# Shaping a minibinder against an EthD domain

A single lysine supplies the only positively charged side chain on this patch of an EthD domain-containing protein from Pseudomonadota. Around it lie an alanine-rich helical surface, an adjoining loop and a little strand. The binder is a helical miniprotein of 69 residues.

Target sequence: MVKVCGNYRWKDGARFDQVYYRTEHMRITRELLLPLGLQRLESDETQSAGEPKPGAIVASSNAYFLSLAAAQAALTLAGAKLLVDVPNFTDINPEIHVCAVTRQYHVGE

Starting binder: NSIDERGEERISLQEFIASHSEEFRSLQERIFELLQNAKDPEERKKAIELAEQVDKLIDEVVEEYEKNQ

This is the structural model for those sequences.
């Protein structure tokens, strides 16, 4: 299992529309990635009191694929279209990483 | 890639596209830079135009695969 991670780090004066991110951007992401072999899609919102500190991750996403080739092909095919949507919810540019999932644990294994 | 279906280990379209990932990641980084540095709508438009060119380049990669498979 390989995942494509997107992380959004806070900066002074940033804008991040959590509602658009978890609704419209995730809808677009799912539509683009499903035909490309998407196995699982997560979006995360950092839970903390008060205003985010510069450098703190305020939101993230993880898109899971069966292989490195599938993840890299999906990023190649859909990455630009996803990046063009980013200004609709934030002026923070995502950090994007392709990661091997080396361990998954579920209670009851 | 099925061994029986192809009689050999053939590269899939997905694997072929993945083999171009570094080239396209460079283009995506350039789109990212344009979006980050955009001062007005015209500079943002440059990023959108580059993203559209990426779609054309993807079509060319798929066509190359189909010709040579």
């Amino acid at each position: 299992m390989v995942k494509v991670c997107g992380n959004y780090r806070w900066k002074d004066g940033a804008r991040f529309d959590q509602v658009y991110y978890r609704t419209e951007h995730m809808r677009i992401t799912r539509e683009l990635l499903l035909p490309l072999g998407l196995q699982r899609l997560e979006s995360d919102e950092t839970q903390s009191a008060g205003e985010p500190k510069p450098g703190a991750i305020v939101a993230s996403s993880n898109a899971y694929f069966l292989s490195l080739a599938a993840a890299q092909a999906a990023l190649t095919l859909a990455g630009a279209k996803l990046l063009v949507d980013v200004p609709n919810f934030t002026d923070i540019n995502p950090e994007i990483h392709v990661c091997a999932v080396t361990r998954q644990y579920h209670v009851g294994e | 890639n099925s061994i029986d279906e192809r009689g050999e280990e053939r590269i899939s379209l997905q694997e072929f596209i993945a083999s171009h990932s570094e080239e396209f990641r460079s283009l995506q980084e350039r789109i990212f830079e344009l979006l980050q540095n955009a001062k007005d709508p015209e500079e943002r438009k440059k990023a959108i135009e580059l993203a559209e060119q990426v779609d054309k380049l993807i079509d060319e990669v798929v066509e190359e695969y189909e010709k040579n498979q």

All structures and outcomes here are computed from models of the interface, not measured. Each trial makes swaps in the template, the best binder so far, and is compared with it.

At the start, the binder's first helix runs along the target from Ala69 to the loop around Asn93. Its second helix meets target Leu77, Ala80, Lys81 and Val84.

## Trial 1: glutamate 15 to isoleucine, glutamine 28 to isoleucine, alanine 51 to valine

This variant ranks far lower, and its placement on the target is uncertain. Binder Glu15 and Ala51 only graze the target, but Gln28 hydrogen-bonds to the backbone of target Leu75. Isoleucine cannot make that bond, which may explain part of the loss.

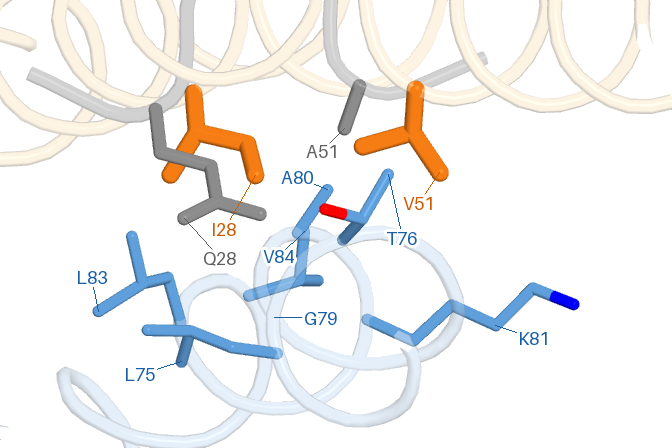
Glutamine 28 to isoleucine and alanine 51 to valine near target Leu75, Ala80 and Val84, with old side chains gray, new ones orange and target residues blue. Only one of the repeated predictions is pictured each time, with dashes for its possible hydrogen bonds; the text counts only contacts that most of the models share.

## Trial 2: glutamate 15 to aspartate, phenylalanine 24 to methionine, glutamine 36 to lysine

Predicted affinity decreases sharply, and no reliable binding position emerges. In the template, Phe24 rests on target Thr76 and Gln36 on target Asn93. Both contacts are altered at once, so this trial cannot divide the blame.

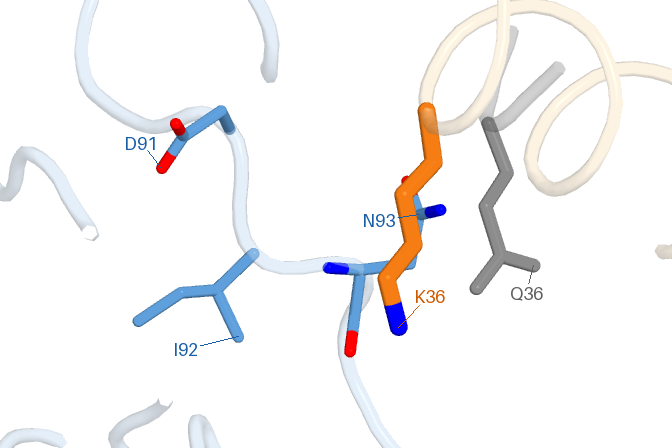
Glutamine 36 to lysine, laid onto the template's pose beside target Asp91, Ile92 and Asn93.

## Trial 3: alanine 18 to proline, phenylalanine 24 to tyrosine, glutamine 36 to alanine

These swaps are predicted to be very damaging, leaving no trustworthy model of the complex. Binder Ala18 sits within the first helix, against target Ala69. Proline lacks the backbone hydrogen a helix needs, making it a plausible culprit, although the other swaps also alter contact residues.

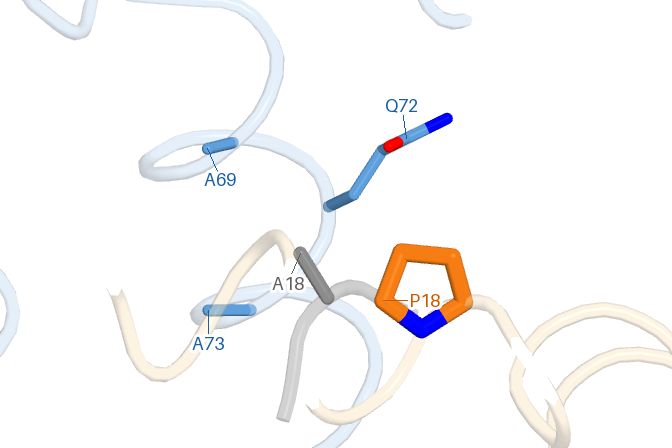
Alanine 18 to proline, laid onto the template's pose beside target Ala69, Gln72 and Ala73.

## Trial 4: glutamine 14 to glutamate

Predicted affinity increases, and this design becomes the template. Binder Gln14 lies against target Ala70, while Glu14 touches Ala69 as well. No salt bridge appears. The gain may come from a closer fit, or from a negative charge suiting the beginning of the target helix, where backbone amides carry partial positive charge.

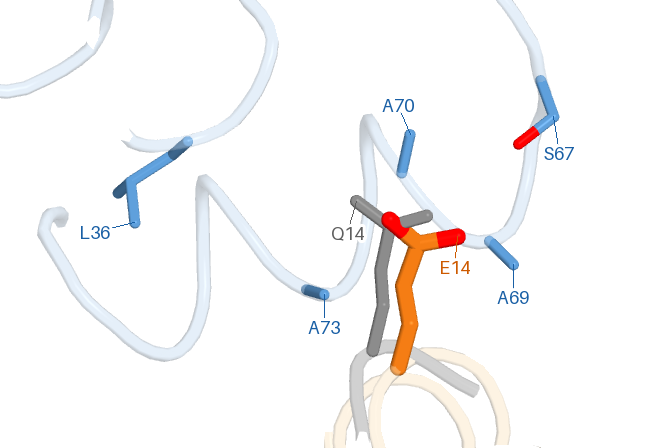
Glutamine 14 to glutamate near target Ser67, Ala69, Ala70 and Ala73.

## Trial 5: phenylalanine 32 to leucine, glutamate 52 to aspartate, aspartate 59 to glutamate

The trio is predicted to stabilize the complex, and all three swaps join Glu14 in the template. Binder Leu32 covers the same target residues as phenylalanine: Leu83, Val86, Asn93 and Pro94. Positions 52 and 59 make no lasting contact before or after.

Two hydrogen bonds appear elsewhere, from binder Arg25 to the backbone of target Ile96 and from binder Gln36 to target Asn93. The smaller leucine may let the helix settle closer, but no swap can be credited alone.

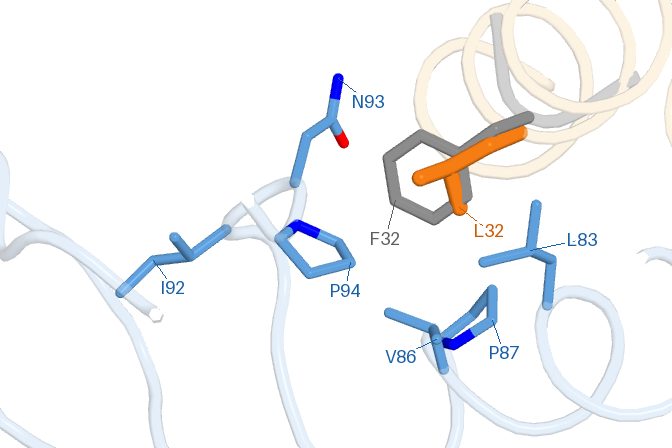
Phenylalanine 32 to leucine among target Leu83, Val86, Asn93 and Pro94.

## Trial 6: glutamate 14 to phenylalanine, isoleucine 17 to glutamate, leucine 35 to valine

The design ranks far lower and cannot be placed with confidence. Binder Ile17 packs against target Ala73, Thr76 and Leu77, a largely nonpolar surface where burying glutamate would probably be costly. The variant also gives up Glu14 and shortens the side chain that reaches target Val84.

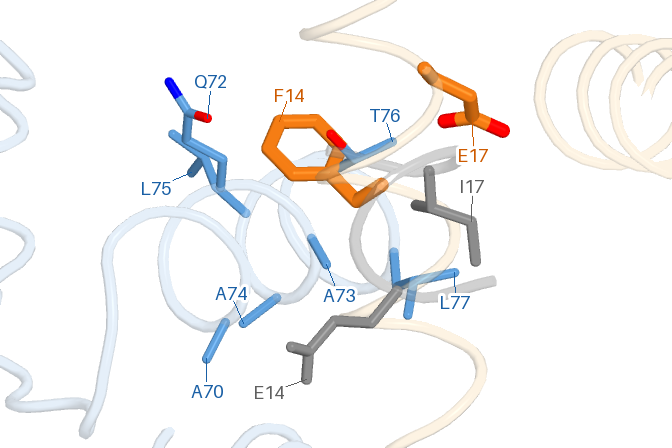
Glutamate 14 to phenylalanine and isoleucine 17 to glutamate, laid onto the template's pose near target Ala70, Ala73, Thr76 and Leu77.

## Trial 7: aspartate 55 to threonine

This swap is predicted to destabilize the complex severely. Binder Asp55 forms a salt bridge with target Lys81, whereas the uncharged threonine keeps no consistent contact. With nothing else swapped, the charge pair looks like a major anchor for the second helix.

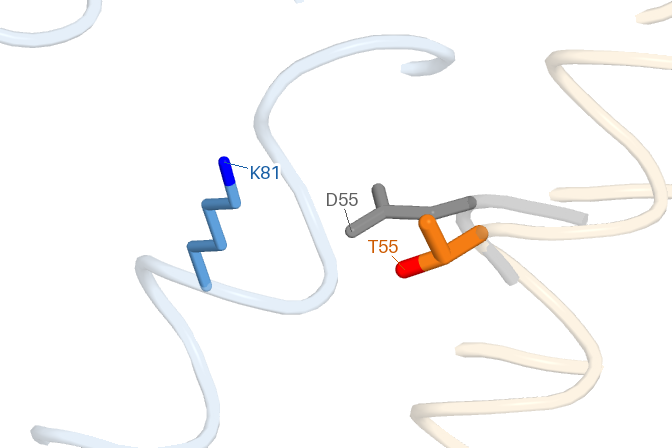
Aspartate 55 to threonine opposite target Lys81.

## Trial 8: glutamine 36 to lysine

Predicted affinity decreases. Binder Gln36 hydrogen-bonds to target Asn93 and to the backbone of Thr90 and Ile92, while resting on Asp91. Lysine merely brushes Asn93, and the bond from binder Arg25 to target Ile96 also disappears. Although the target's aspartate might seem to invite a positive charge, the loop appears to prefer an amide, which both donates and accepts hydrogen bonds.

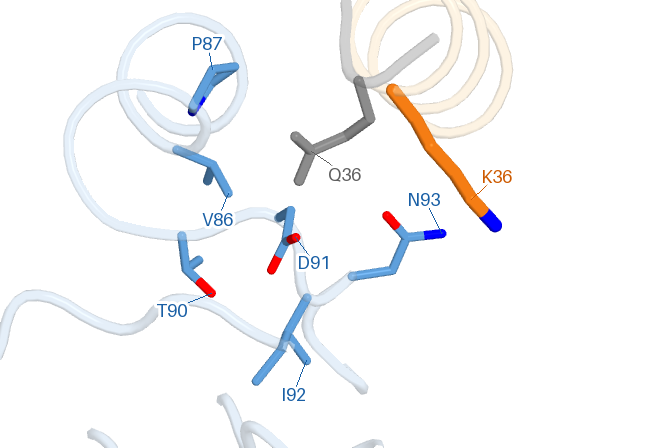
Glutamine 36 to lysine beside target Thr90, Asp91, Ile92 and Asn93.

## Trial 9: alanine 51 to phenylalanine

The variant ranks lower. Binder Ala51 scarcely meets the target, and the ring adds packing on target Ala80, Lys81 and Val84. However, binder Asp55 loses its salt bridge and Val54 loses contact with target Ala80. The added bulk seems to displace more valuable interactions than it creates.

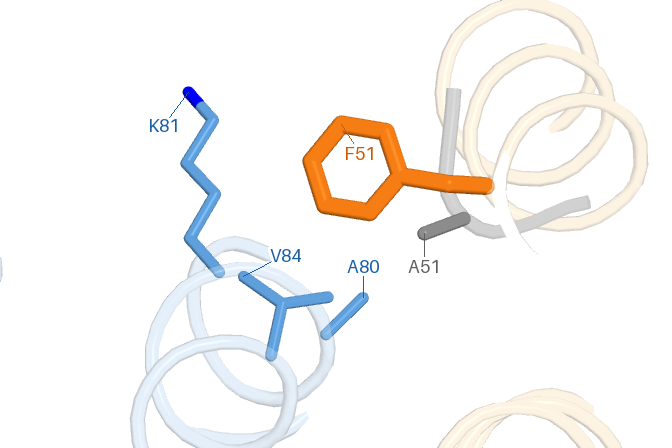
Alanine 51 to phenylalanine against target Ala80, Lys81 and Val84.

## Trial 10: glutamate 15 to tyrosine, alanine 18 to serine, phenylalanine 24 to tyrosine

A large decrease in predicted affinity follows. Binder Tyr15 packs on target Ala69 and Tyr24 stays on Thr76, but Ser18 keeps only Ala69 of the three target residues that alanine touches, losing Gln72 and Ala73. Binder Val54 and Ile58 also leave target Ala80 and Leu77, suggesting that the swaps together shift the whole binder.

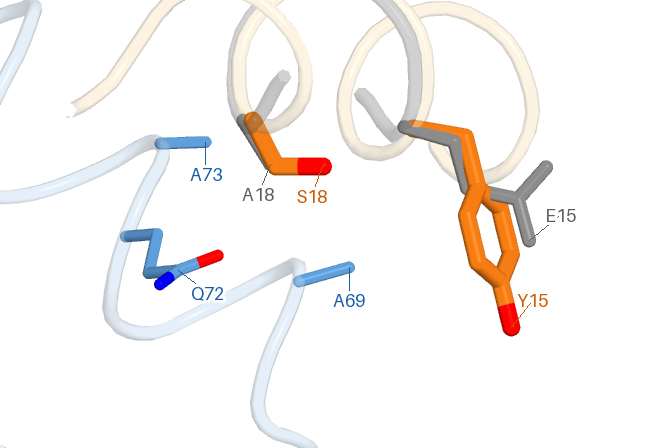
Alanine 18 to serine and glutamate 15 to tyrosine near target Ala69, Gln72 and Ala73.

## Trial 11: glutamate 14 to methionine, serine 21 to glutamine, glutamine 36 to asparagine

The combination is predicted to be highly damaging, and the docking is unreliable. Asparagine keeps the amide at binder position 36 but may be too short for the target loop. The lost charge at 14, or a larger residue at 21 against target Gln72, could also contribute.

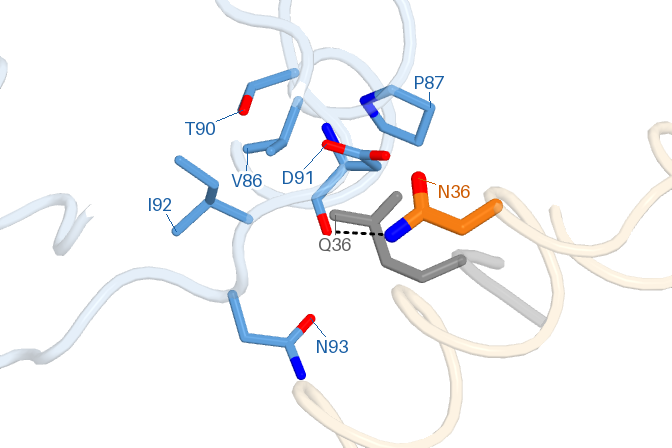
Glutamine 36 to asparagine near target Thr90, Asp91, Ile92 and Asn93.

## Trial 12: glutamate 14 to glutamine, leucine 32 to phenylalanine, glutamate 59 to aspartate

Restoring these three starting residues makes the design rank lower. Binder positions 14 and 32 keep their partners, but Gln36 loses its bond to target Asn93 and Ala18 leaves target Ala73. Binder Asp52 remains, so it seems unable to sustain the earlier gains alone.

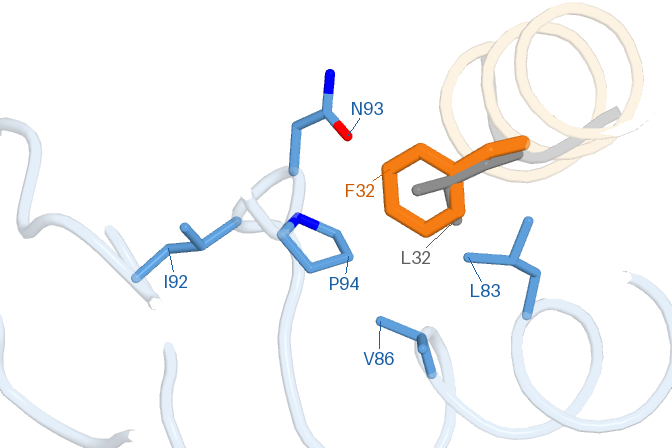
Leucine 32 to phenylalanine among target Leu83, Val86, Asn93 and Pro94.

## Trial 13: glutamate 14 to histidine, alanine 18 to methionine, alanine 51 to valine

Predicted affinity decreases steeply. Binder His14 trades target Ala70 for Ala73, Met18 retains only target Gln72, and Val51 gains packing around target Lys81. Binder Ile17, Ser21 and Arg25 each lose a contact. Larger side chains may be levering the first helix away from the target's flat alanine surface.

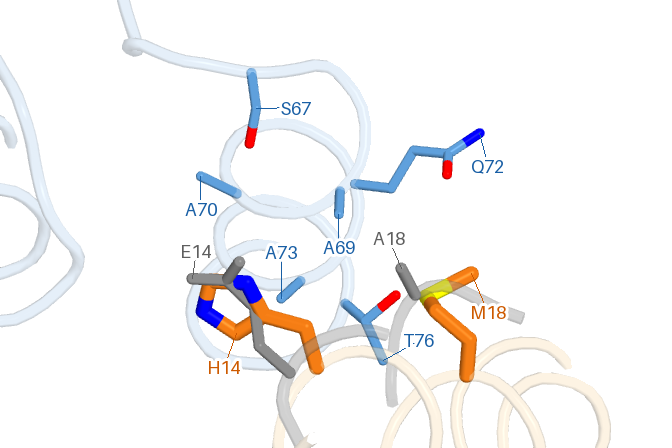
Glutamate 14 to histidine and alanine 18 to methionine near target Ala69, Ala70, Gln72 and Ala73.

## Trial 14: glutamine 28 to asparagine

The swap is predicted to destabilize the complex greatly, and no dependable pose is found. Binder Gln28 lies across target Gly79, Ala80 and Leu83 while bonding to the backbone of Leu75. Asparagine offers the same amide one carbon shorter, so reach probably matters as well as polarity.

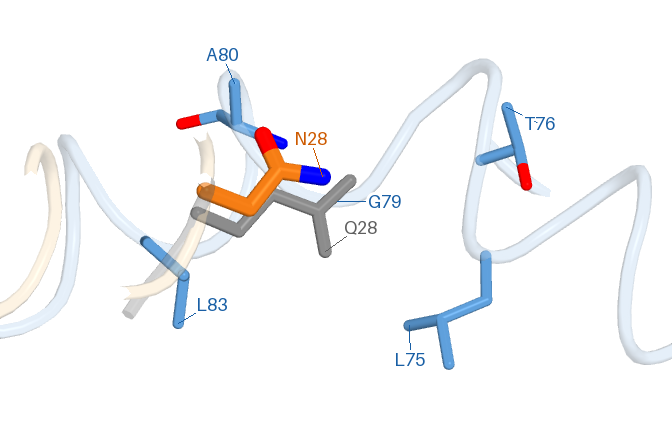
Glutamine 28 to asparagine, laid onto the template's pose near target Leu75, Gly79, Ala80 and Leu83.

## Trial 15: phenylalanine 24 to methionine

This design ranks lower. Both binder side chains pack on target Thr76, so the contacts do not explain the difference. A rigid ring may cover the threonine better than a flexible chain.

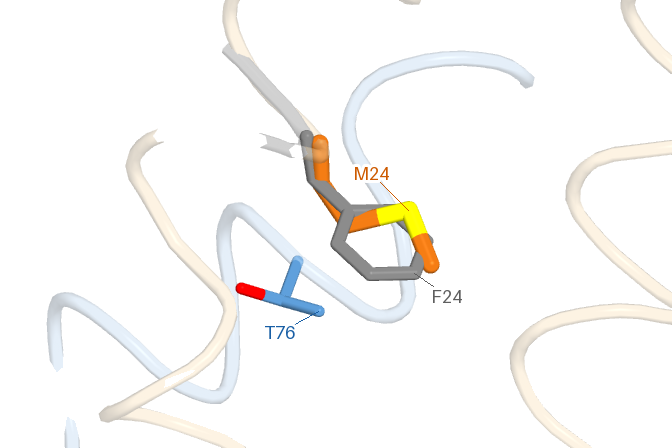
Phenylalanine 24 to methionine against target Thr76.

## Trial 16: phenylalanine 24 to leucine

Leucine is predicted to be much more damaging than the template's phenylalanine could lead one to expect of another nonpolar residue, and the binder's position becomes uncertain. Taken with methionine, this suggests that hydrophobicity alone is insufficient over target Thr76, and that the ring's size or shape matters.

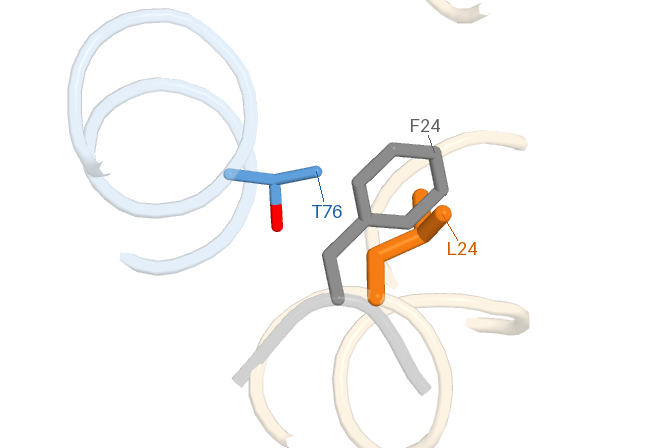
Phenylalanine 24 to leucine beside target Thr76.

## Trial 17: leucine 50 to phenylalanine

The swap is predicted to be tolerated, ranking about level with the template, which keeps its leucine. Neither side chain holds a contact with the target. Elsewhere, binder Ile31 and Leu35 gain packing while Gln28 and Val54 lose some, with no evident net effect.

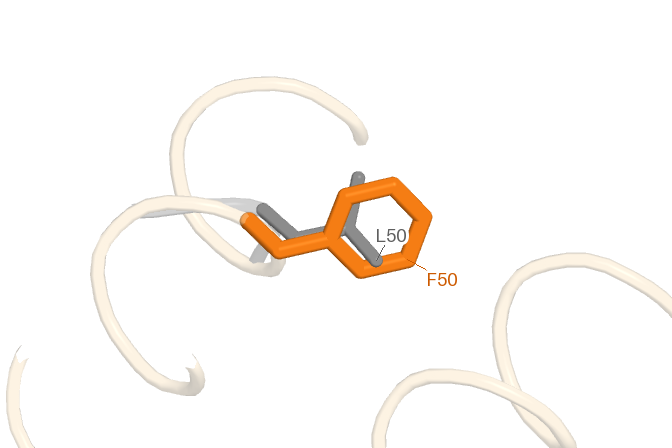
Leucine 50 to phenylalanine, with no target residue close enough to be drawn.

## Trial 18: isoleucine 17 to phenylalanine, alanine 18 to leucine, glutamine 36 to glutamate

The variant ranks far lower, without a convincing pose. Two swaps add bulk where the binder already fits against target Ala73. The third replaces a hydrogen-bond donor with a negative charge beside target Asp91. Any of them could be responsible.

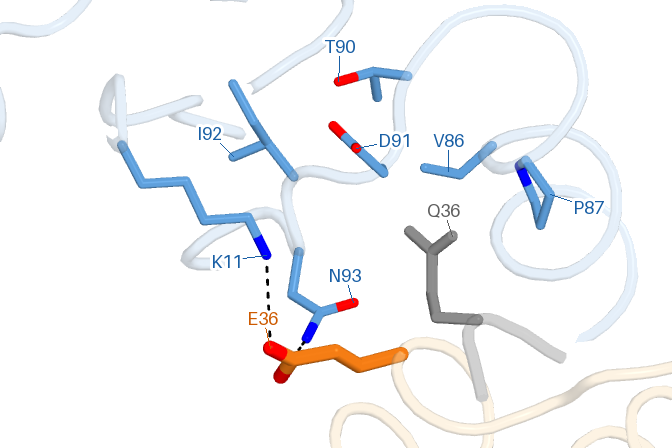
Glutamine 36 to glutamate near target Thr90, Asp91, Ile92 and Asn93.

## What this target wants from a binder

The best design is the template from trial 5, carrying Glu14, Leu32, Asp52 and Glu59. It ranks far higher than the starting binder, and its interface is predicted with confidence.

Final binder: NSIDERGEERISLEEFIASHSEEFRSLQERILELLQNAKDPEERKKAIELADQVDKLIEEVVEEYEKNQ

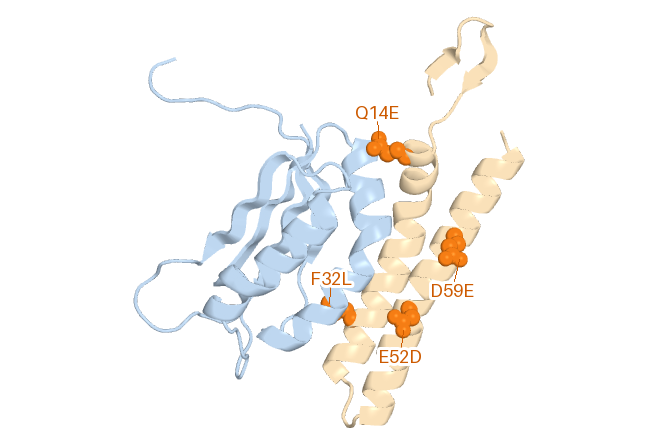
The final complex, with the target pale blue, the binder pale orange and side chains that differ from the start as orange spheres.

The predictions favor three polar anchors on the binder: aspartate at 55 for target Lys81, glutamine at 28 for the backbone of target Leu75, and glutamine at 36 for the target loop from Thr90 to Asn93. They also favor phenylalanine at 24 over target Thr76 and glutamate at 14 beside target Ala69 and Ala70.

Support is less direct for binder Ile17, a small Ala18 and Leu32, since these positions change only alongside others. In the model, they provide close nonpolar packing, while binder Arg25 adds a bond to the backbone of target Ile96.

The predictions argue against removing the charge at binder position 55, shortening the amide at 28, putting lysine at 36, replacing the ring at 24 with methionine or leucine, and crowding the salt bridge with a ring at 51. On this surface, extra packing is not favored when it costs a well-placed polar contact.